# Shaping a nanobody against an Enterococcus SseB-domain protein

The target is an SseB protein N-terminal domain-containing protein from Enterococcus, possibly a single domain of it.

Target sequence: MRARDLLTALTTTTQQEYQGIYLSRKETLVPFTTIAQDASGNLILFFEPNRPPLSIKELYTSLMLHKNLPLLYWDGEERQKVYGFREEDQQIIL

Starting nanobody: QVQLVESGGGLVQAGGSLRLSCAASGSVSSDAIRGWYRQAPGKQRELVAAILSENEIAYADSVKGRFTLSRDNAKNTVYLQMNSLKPEDTAVYYCNVYQKRFYWGQGTQVTVSS

The two are predicted to dock like this:
Amino acid sequence: MRARDLLTALTTTTQQEYQGIYLSRKETLVPFTTIAQDASGNLILFFEPNRPPLSIKELYTSLMLHKNLPLLYWDGEERQKVYGFREEDQQIIL
Amino acid sequence: QVQLVESGGGLVQAGGSLRLSCAASGSVSSDAIRGWYRQAPGKQRELVAAILSENEIAYADSVKGRFTLSRDNAKNTVYLQMNSLKPEDTAVYYCNVYQKRFYWGQGTQVTVSS
């Protein structure tokens, strides 16, 4: 999906006050910590257990600025496609 | 809580102009994201323009160069100046504020006739 597609999905949910964004990895929630472009022009979400999380505002800002870029996440080994998210306890989980 | 009141929508001929206003009541943080979305019938809601910070504004590609987003902090109001309007701009326009969550207005109809 592109950054605009995630932005649209996030703005149409009924729960509006989220506390954070996480990746579910082997039954563990890993916080969203960095967003950056790679050399191919993809917008990459990074999730790291030992870094302070980035805010949801920072995610929205990047999605709005880079709305046309392909959106991926780093799973610790390779780039993965973003297919959607679920909501749990005011958390967004990819 | 934040309440948003849109105004300025209406019917206009292609090539015309409209100015939308969004007055906010309640406490709006200086770092809130403020802007406009639109939704045409049968289409997904799309970002039109947003003030992301004091000096950073995002625009949809289809409106860039034609629409200008601005704010008046003393009036707690955000404006969307829409020039060179096209029939494809026909939609309900929603103003919004993001601070901790999204707040939405009720929407104002913009109709551009050919």

The target's site includes a helical stretch bearing Lys57, Tyr60, Thr61, Met64 and Leu65. Around it lie Thr8 and Thr11, also helical, and the loop residues Glu17, Lys67 and Asn68.

Numbering is sequential along each chain, not by an antibody scheme. Every mutation is made in the binder, on the best design so far, called the incumbent. Structures and outcomes alike are model predictions, so experiments could show otherwise.

## E56R+Y98I+F102W

Q: Does E56R+Y98I+F102W raise, lower or preserve predicted binding?

A: It lowers it sharply. In the starting binder, Glu56 in CDR2 rests on target Leu65, while Tyr98 and Phe102 in CDR3 both meet target Tyr60. The mutant reverses a charge, removes one ring and enlarges another. It has no reliable pose, so contacts cannot identify a culprit.

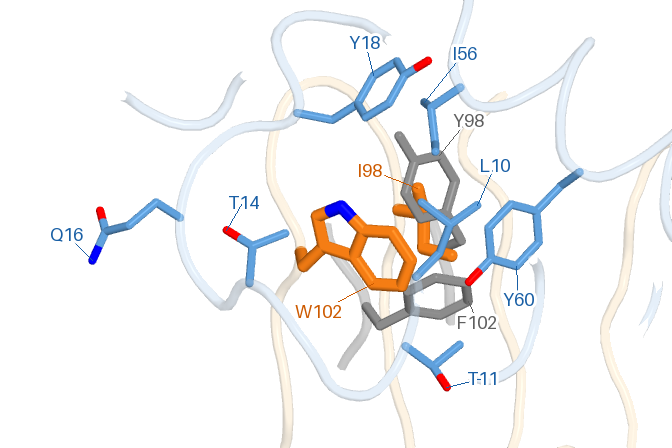
F102W and Y98I near target Thr11, Ile56 and Tyr60, with old side chains gray, new ones orange and target residues blue. Here and below, any dashes link polar atoms that lie close in one sampled model; the description keeps to bonds found in a majority of the models.

## L52E+A58L+Y98W

Q: How is L52E+A58L+Y98W predicted to fare against the incumbent?

A: Far worse, and its placement is uncertain. The binder's Leu52 in CDR2 covers target Thr61, Met64 and Leu65, a largely greasy patch that probably suits a carboxylate poorly. The added bulk at 58 and 98 may also matter.

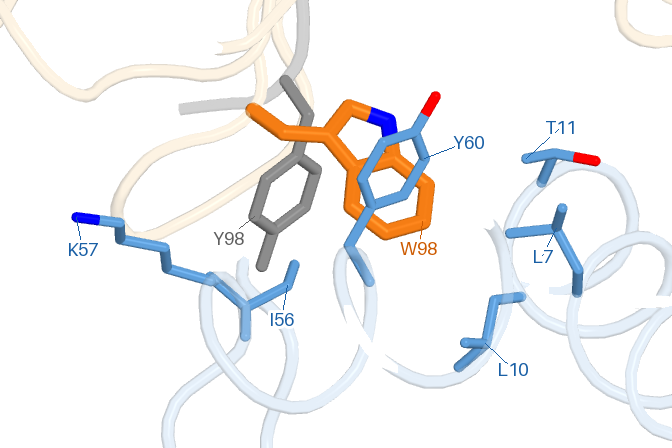
Y98W beside target Ile56, Lys57 and Tyr60.

## D31N+I33V

Q: Is D31N+I33V positive, negative or null for predicted affinity?

A: Strongly negative. In CDR1, Asp31 makes a backbone hydrogen bond to target Lys57, and Ile33 lies against target Lys57 and Met64. Losing a charge near lysine and trimming a methylene could both cost something, though no dependable pose confirms it.

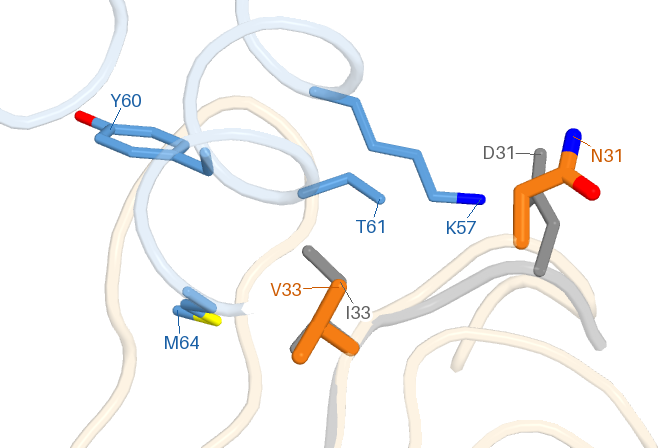
I33V and D31N overlaid on the earlier pose, near target Lys57 and Met64.

## L52G+Y98Q

Q: What binding outcome is expected from L52G+Y98Q?

A: Likely much impaired, with no settled pose. Glycine removes the side chain covering target Thr61, Met64 and Leu65, while glutamine replaces the ring against target Lys57 and Tyr60. Both plausibly sacrifice nonpolar packing.

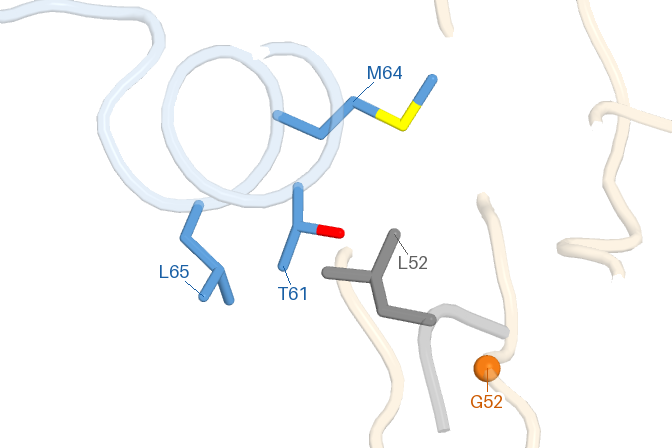
L52G overlaid on the earlier pose, facing target Thr61, Met64 and Leu65.

## E56R+F102W

Q: Does E56R+F102W raise, lower or preserve modelled binding?

A: It raises it, and this mutant becomes the incumbent. Trp102 keeps phenylalanine's contacts with target Thr11 and Tyr60, reaches Met64 and hydrogen-bonds to Tyr60. An indole offers more surface than a phenyl ring, plus an NH donor. Arg56 only grazes target Leu65, so tryptophan looks the likelier contributor, although neither is tested alone.

The first mutant differs from this one only by Y98I, which is therefore damaging in this background.

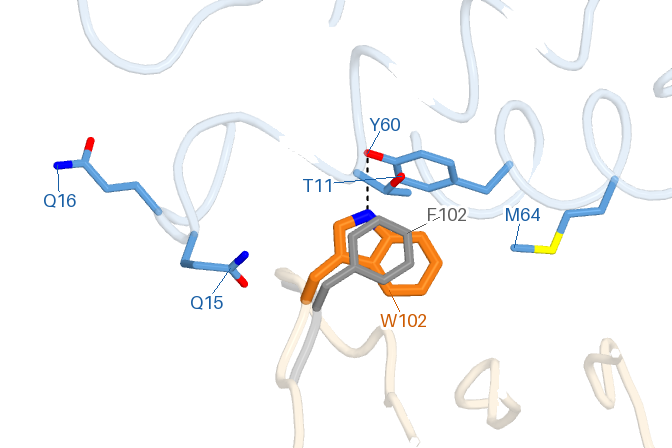
F102W among target Thr11, Tyr60 and Met64.

## L52Q+Y98R+Y103F

Q: How does L52Q+Y98R+Y103F fare in the model?

A: Much worse, without a trustworthy pose. Glutamine brings polarity to the target's Met64 and Leu65 patch. Arginine replaces a ring lying on target Ile56, Lys57 and Tyr60, and might repel that lysine. The binder's Tyr103 has no steady contact to lose.

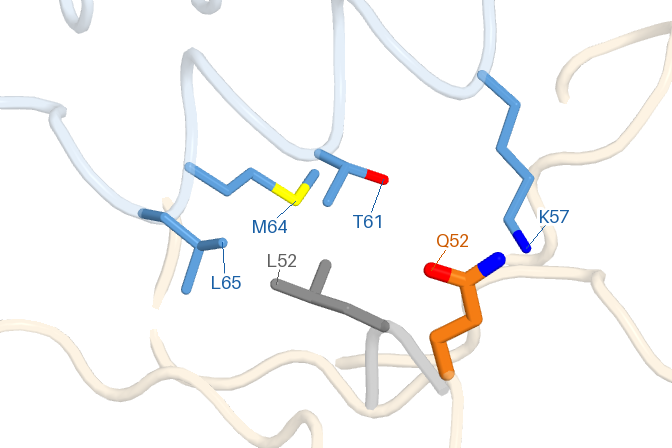
L52Q overlaid on the earlier pose, near target Thr61, Met64 and Leu65.

## K100F+R101S+Y103L

Q: Does K100F+R101S+Y103L rate as positive, negative or null for computed affinity?

A: Heavily negative. In the incumbent's CDR3, Lys100 and Arg101 both touch target Glu17, and Arg101 hydrogen-bonds to the backbone of target Gln15. Removing both positive charges beside an acidic residue may hurt, but the mutant cannot be placed reliably.

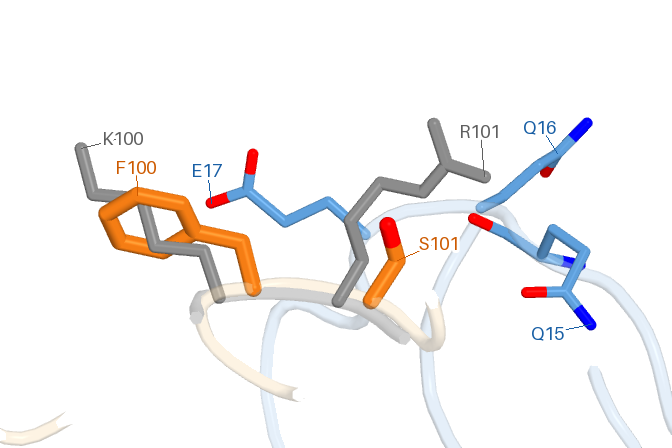
R101S and K100F overlaid on the earlier pose, beside target Gln15, Gln16 and Glu17.

## D31W+Y98M

Q: What should we expect of D31W+Y98M?

A: Binding is predicted to be badly impaired. Tryptophan puts a large neutral ring where Asp31 meets target Lys57, and flexible methionine replaces the tyrosine against target Ile56, Lys57 and Tyr60. With no convincing pose, the cause stays open.

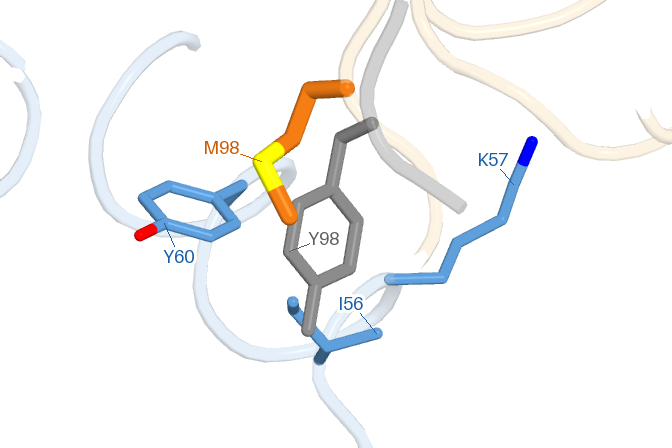
Y98M next to target Ile56, Lys57 and Tyr60.

## R56P+A58V

Q: Does R56P+A58V raise, lower or preserve predicted binding?

A: It raises it, and both mutations carry forward. Where Ala58 reaches only target Met64, Val58 also meets Leu65 and Lys67, suggesting that a small branched side chain fills spare room. Pro56, like arginine, merely brushes target Leu65, though it might stiffen CDR2. Elsewhere, the binder's Asp31 gains a salt bridge to target Lys57, and its Asn55 settles against target Leu65.

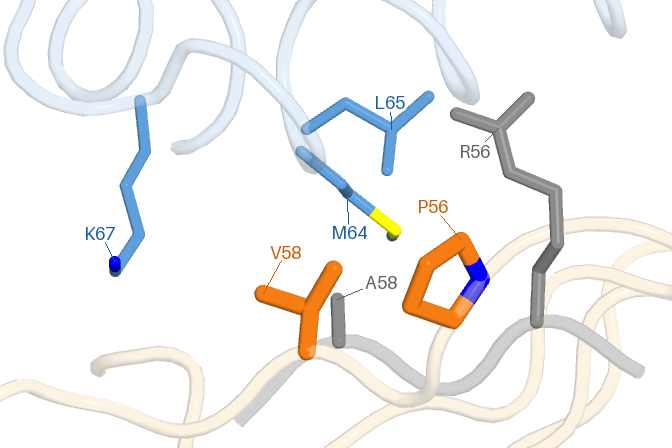
A58V and R56P by target Met64, Leu65 and Lys67.

## P56L+R101H

Q: How is P56L+R101H expected to fare beside the incumbent?

A: Far worse, with no clear binding arrangement. Histidine may be too short to keep Arg101's hydrogen bond to the target's Gln15 backbone, and leucine removes proline's restraint at a position of slight contact. These modest contacts hardly explain so large a drop.

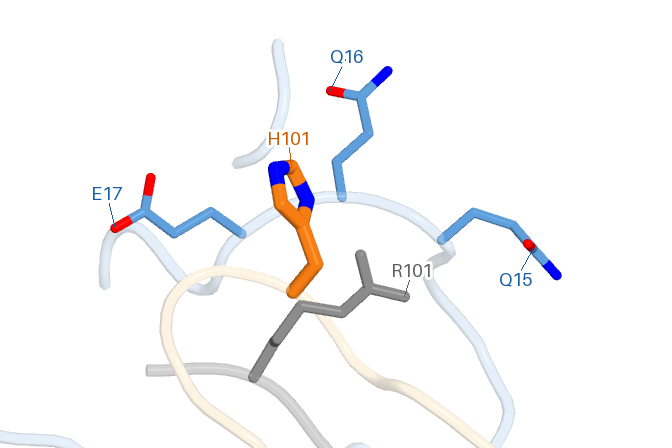
R101H alongside target Gln15, Gln16 and Glu17.

## V28I+R101G

Q: Is V28I+R101G positive, negative or null for modelled affinity?

A: Negative, most likely. Gly101 gives up the bond to target Gln15 and just skims Gln16. The binder also loses Asp31's salt bridge, Leu52's contact with target Thr61 and Trp102's with target Met64, although its Tyr37 gains target Thr11. Position 28 in CDR1 makes no steady contact either way, but could act indirectly.

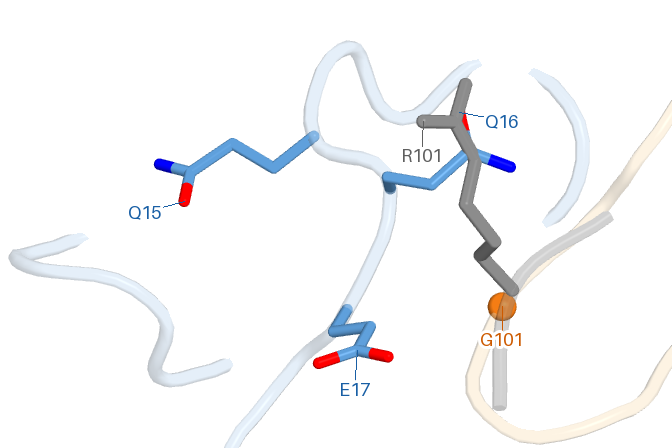
R101G near target Gln15, Gln16 and Glu17.

## D31F+I33W+L52M

Q: What is the expected binding outcome of D31F+I33W+L52M?

A: Likely severely impaired, and no firm pose emerges. Phenylalanine cannot keep Asp31's salt bridge to target Lys57. Tryptophan may crowd the space Ile33 occupies against target Lys57 and Met64, while methionine reshapes Leu52's neighboring contact.

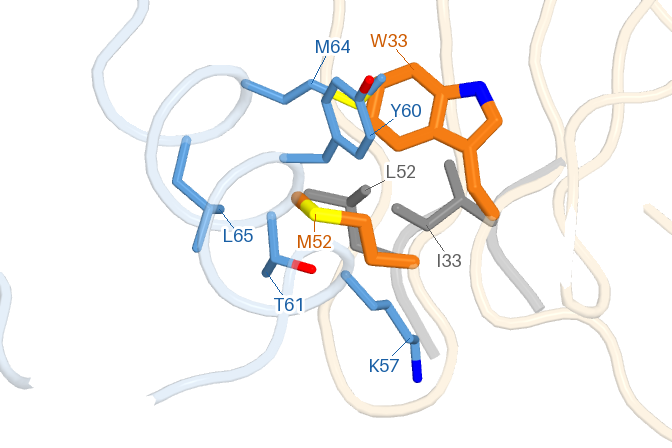
L52M and I33W overlaid on the earlier pose, against target Lys57, Met64 and Leu65.

## S30P+Y98I+R101G

Q: Does S30P+Y98I+R101G raise, lower or preserve computed binding?

A: It raises it, giving a new incumbent. Ile98 sits on target Ile56 and Tyr60, where tyrosine lay on Lys57 and Tyr60. Gly101 loses its bond to target Gln15, and position 30 still has no steady contact.

The wider interface shifts too. Framework Tyr37 meets target Thr11, framework Arg45 forms a backbone hydrogen bond to target Thr8, and the binder's Ile33 trades target Lys57 for Tyr60. Y98I and R101G both appear in earlier losing mutants, so context matters. Perhaps the smaller side chains together let CDR3 resettle, or proline shapes CDR1.

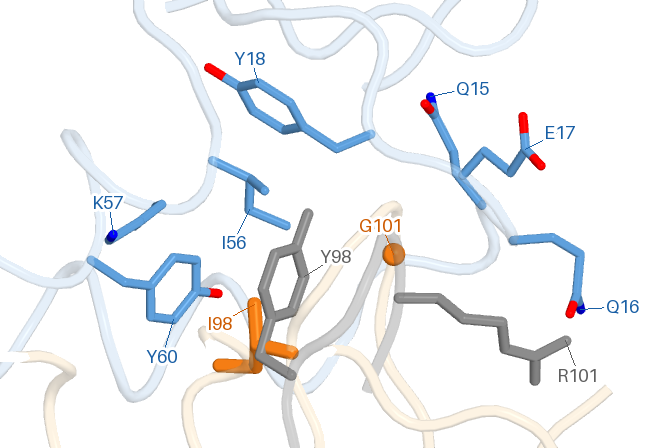
Y98I and R101G with target Gln16, Tyr18, Ile56 and Tyr60.

## V58L+Y59S

Q: How does V58L+Y59S fare in the prediction?

A: Much worse, with its position on the target unresolved. Val58 fits against target Met64 and Lys67, where the longer leucine may not. Tyr59 only grazes target Lys67, but its ring might support CDR2 itself.

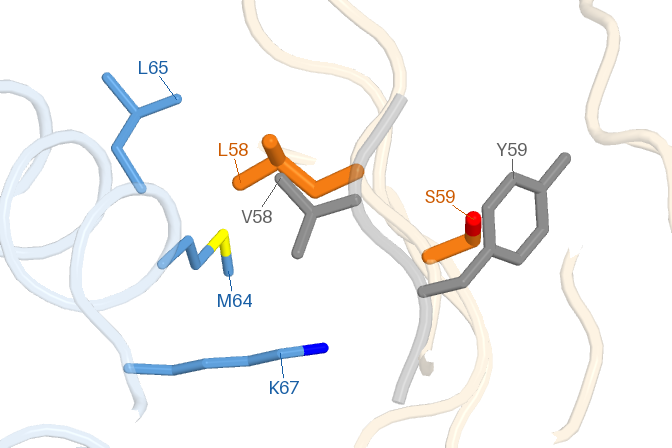
V58L and Y59S near target Met64, Leu65 and Lys67.

## V28I+W102F

Q: Would you rate V28I+W102F positive, negative or null for predicted affinity?

A: Negative, most likely. Trp102 now nestles among target Thr13, Gln15, Tyr18, Ile56 and Tyr60. Phenylalanine keeps the last three and gains a backbone bond with target Gln16, but loses the hydrogen bond to Tyr60. That argues for the indole, although V28I, still without steady contact, could share the blame.

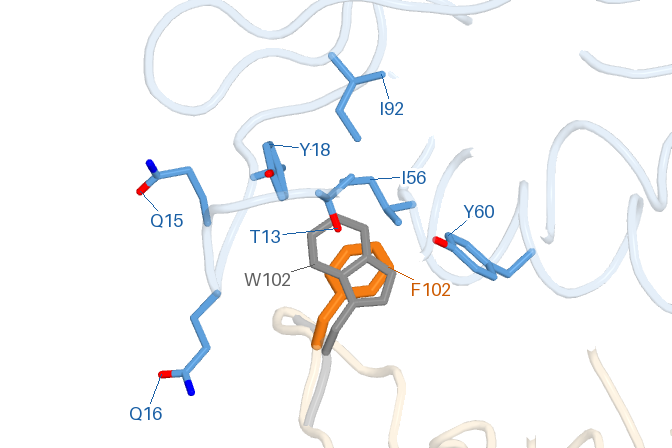
W102F among target Gln16, Tyr18, Ile56 and Tyr60.

## A50G+Y59D

Q: What binding outcome is expected from A50G+Y59D?

A: Likely greatly impaired. In CDR2, Gly50 loses alanine's contact with target Met64, while Asp59, like tyrosine, scarcely reaches target Lys67. The framework's hydrogen bonds to target Thr8 and Asn68 also disappear. A single methyl group may matter here, but its effect is not isolated.

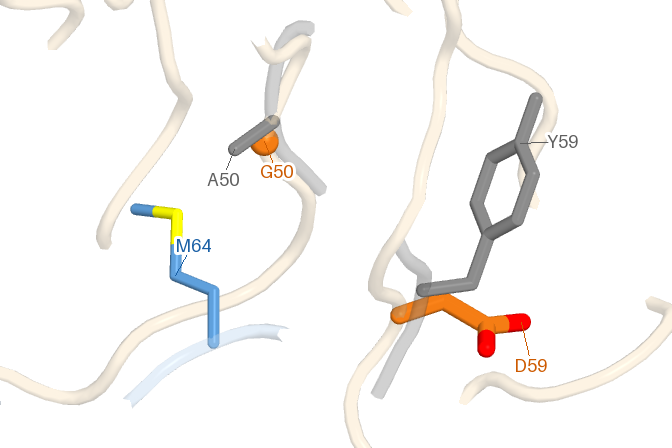
Y59D and A50G with target Met64.

## A50H+Y59W

Q: Does A50H+Y59W raise, lower or preserve modelled binding?

A: It lowers it steeply, leaving no credible pose. Histidine may overfill the space between the binder's position 50 and target Met64, much as glycine may underfill it. Both mutants also replace Tyr59, however, which could equally explain them.

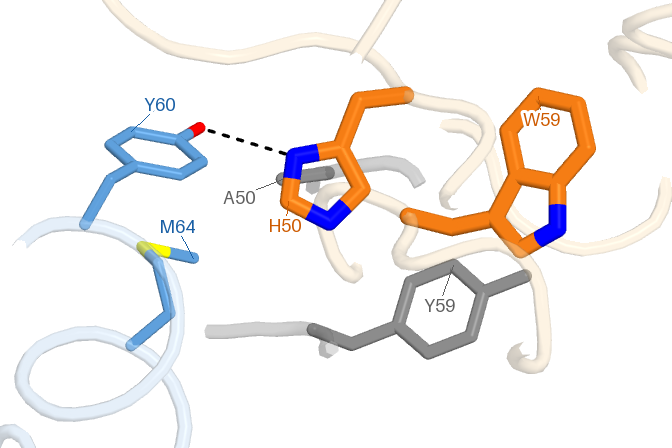
A50H and Y59W near target Tyr60 and Met64.

## I33Y+W102M

Q: How is I33Y+W102M predicted to fare against the incumbent?

A: Far worse, and its pose is uncertain. Methionine lacks both the broad ring and the NH that Trp102 offers target Tyr60. Tyrosine may also be too large for Ile33's place against target Tyr60 and Met64.

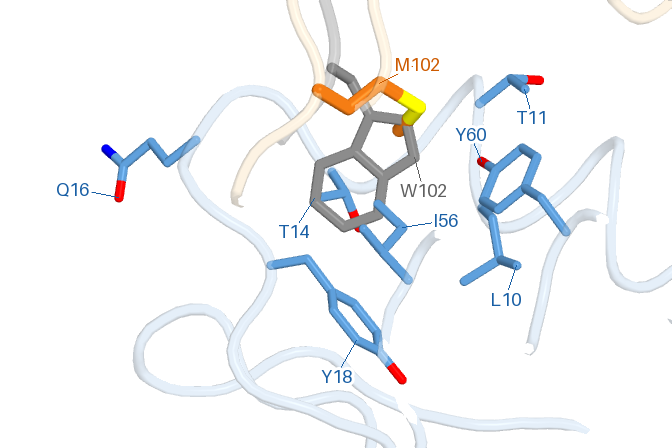
W102M beside target Tyr18, Ile56 and Tyr60.

## What this target wants

The best design carries S30P+E56P+A58V+Y98I+R101G+F102W. It is predicted to bind far better than the start, with a confidently modelled interface.

Final sequence: QVQLVESGGGLVQAGGSLRLSCAASGSVSPDAIRGWYRQAPGKQRELVAAILSENPIVYADSVKGRFTLSRDNAKNTVYLQMNSLKPEDTAVYYCNVIQKGWYWGQGTQVTVSS

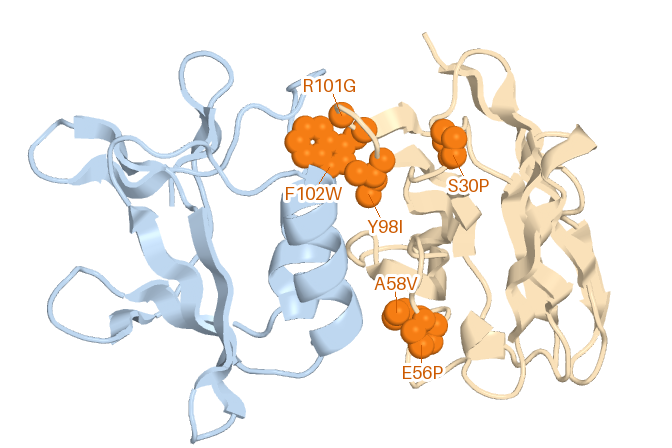
The whole final complex, with the target pale blue, the binder pale orange and side chains that differ from the start as orange spheres.

The predictions favor closely fitted nonpolar side chains over the target's helix. The binder's Ile33, Leu47, Ala50, Leu52 and Val58 surround target Met64. In CDR3, Ile98 and Trp102 cover target Ile56 and Tyr60, with tryptophan adding a hydrogen bond. Isoleucine at 98 is favored only in the design that also has Pro30 and Gly101.

Polar contacts frame this core. The binder's acidic Asp31 and Asp61 pair with target Lys57 and Lys67 respectively, and its Lys100 bonds backbone to backbone with target Tyr18. Framework Tyr37, Gln44, Arg45 and Trp104 hold target Thr8 and Thr11.

The predictions disfavor mutants that put a polar residue or glycine at 52, remove the acid at 31, put large rings at 33 or 50, use leucine at 58, or replace Ala50, Tyr59 or Trp102. Because every mutant combines several mutations, each of these preferences remains an inference.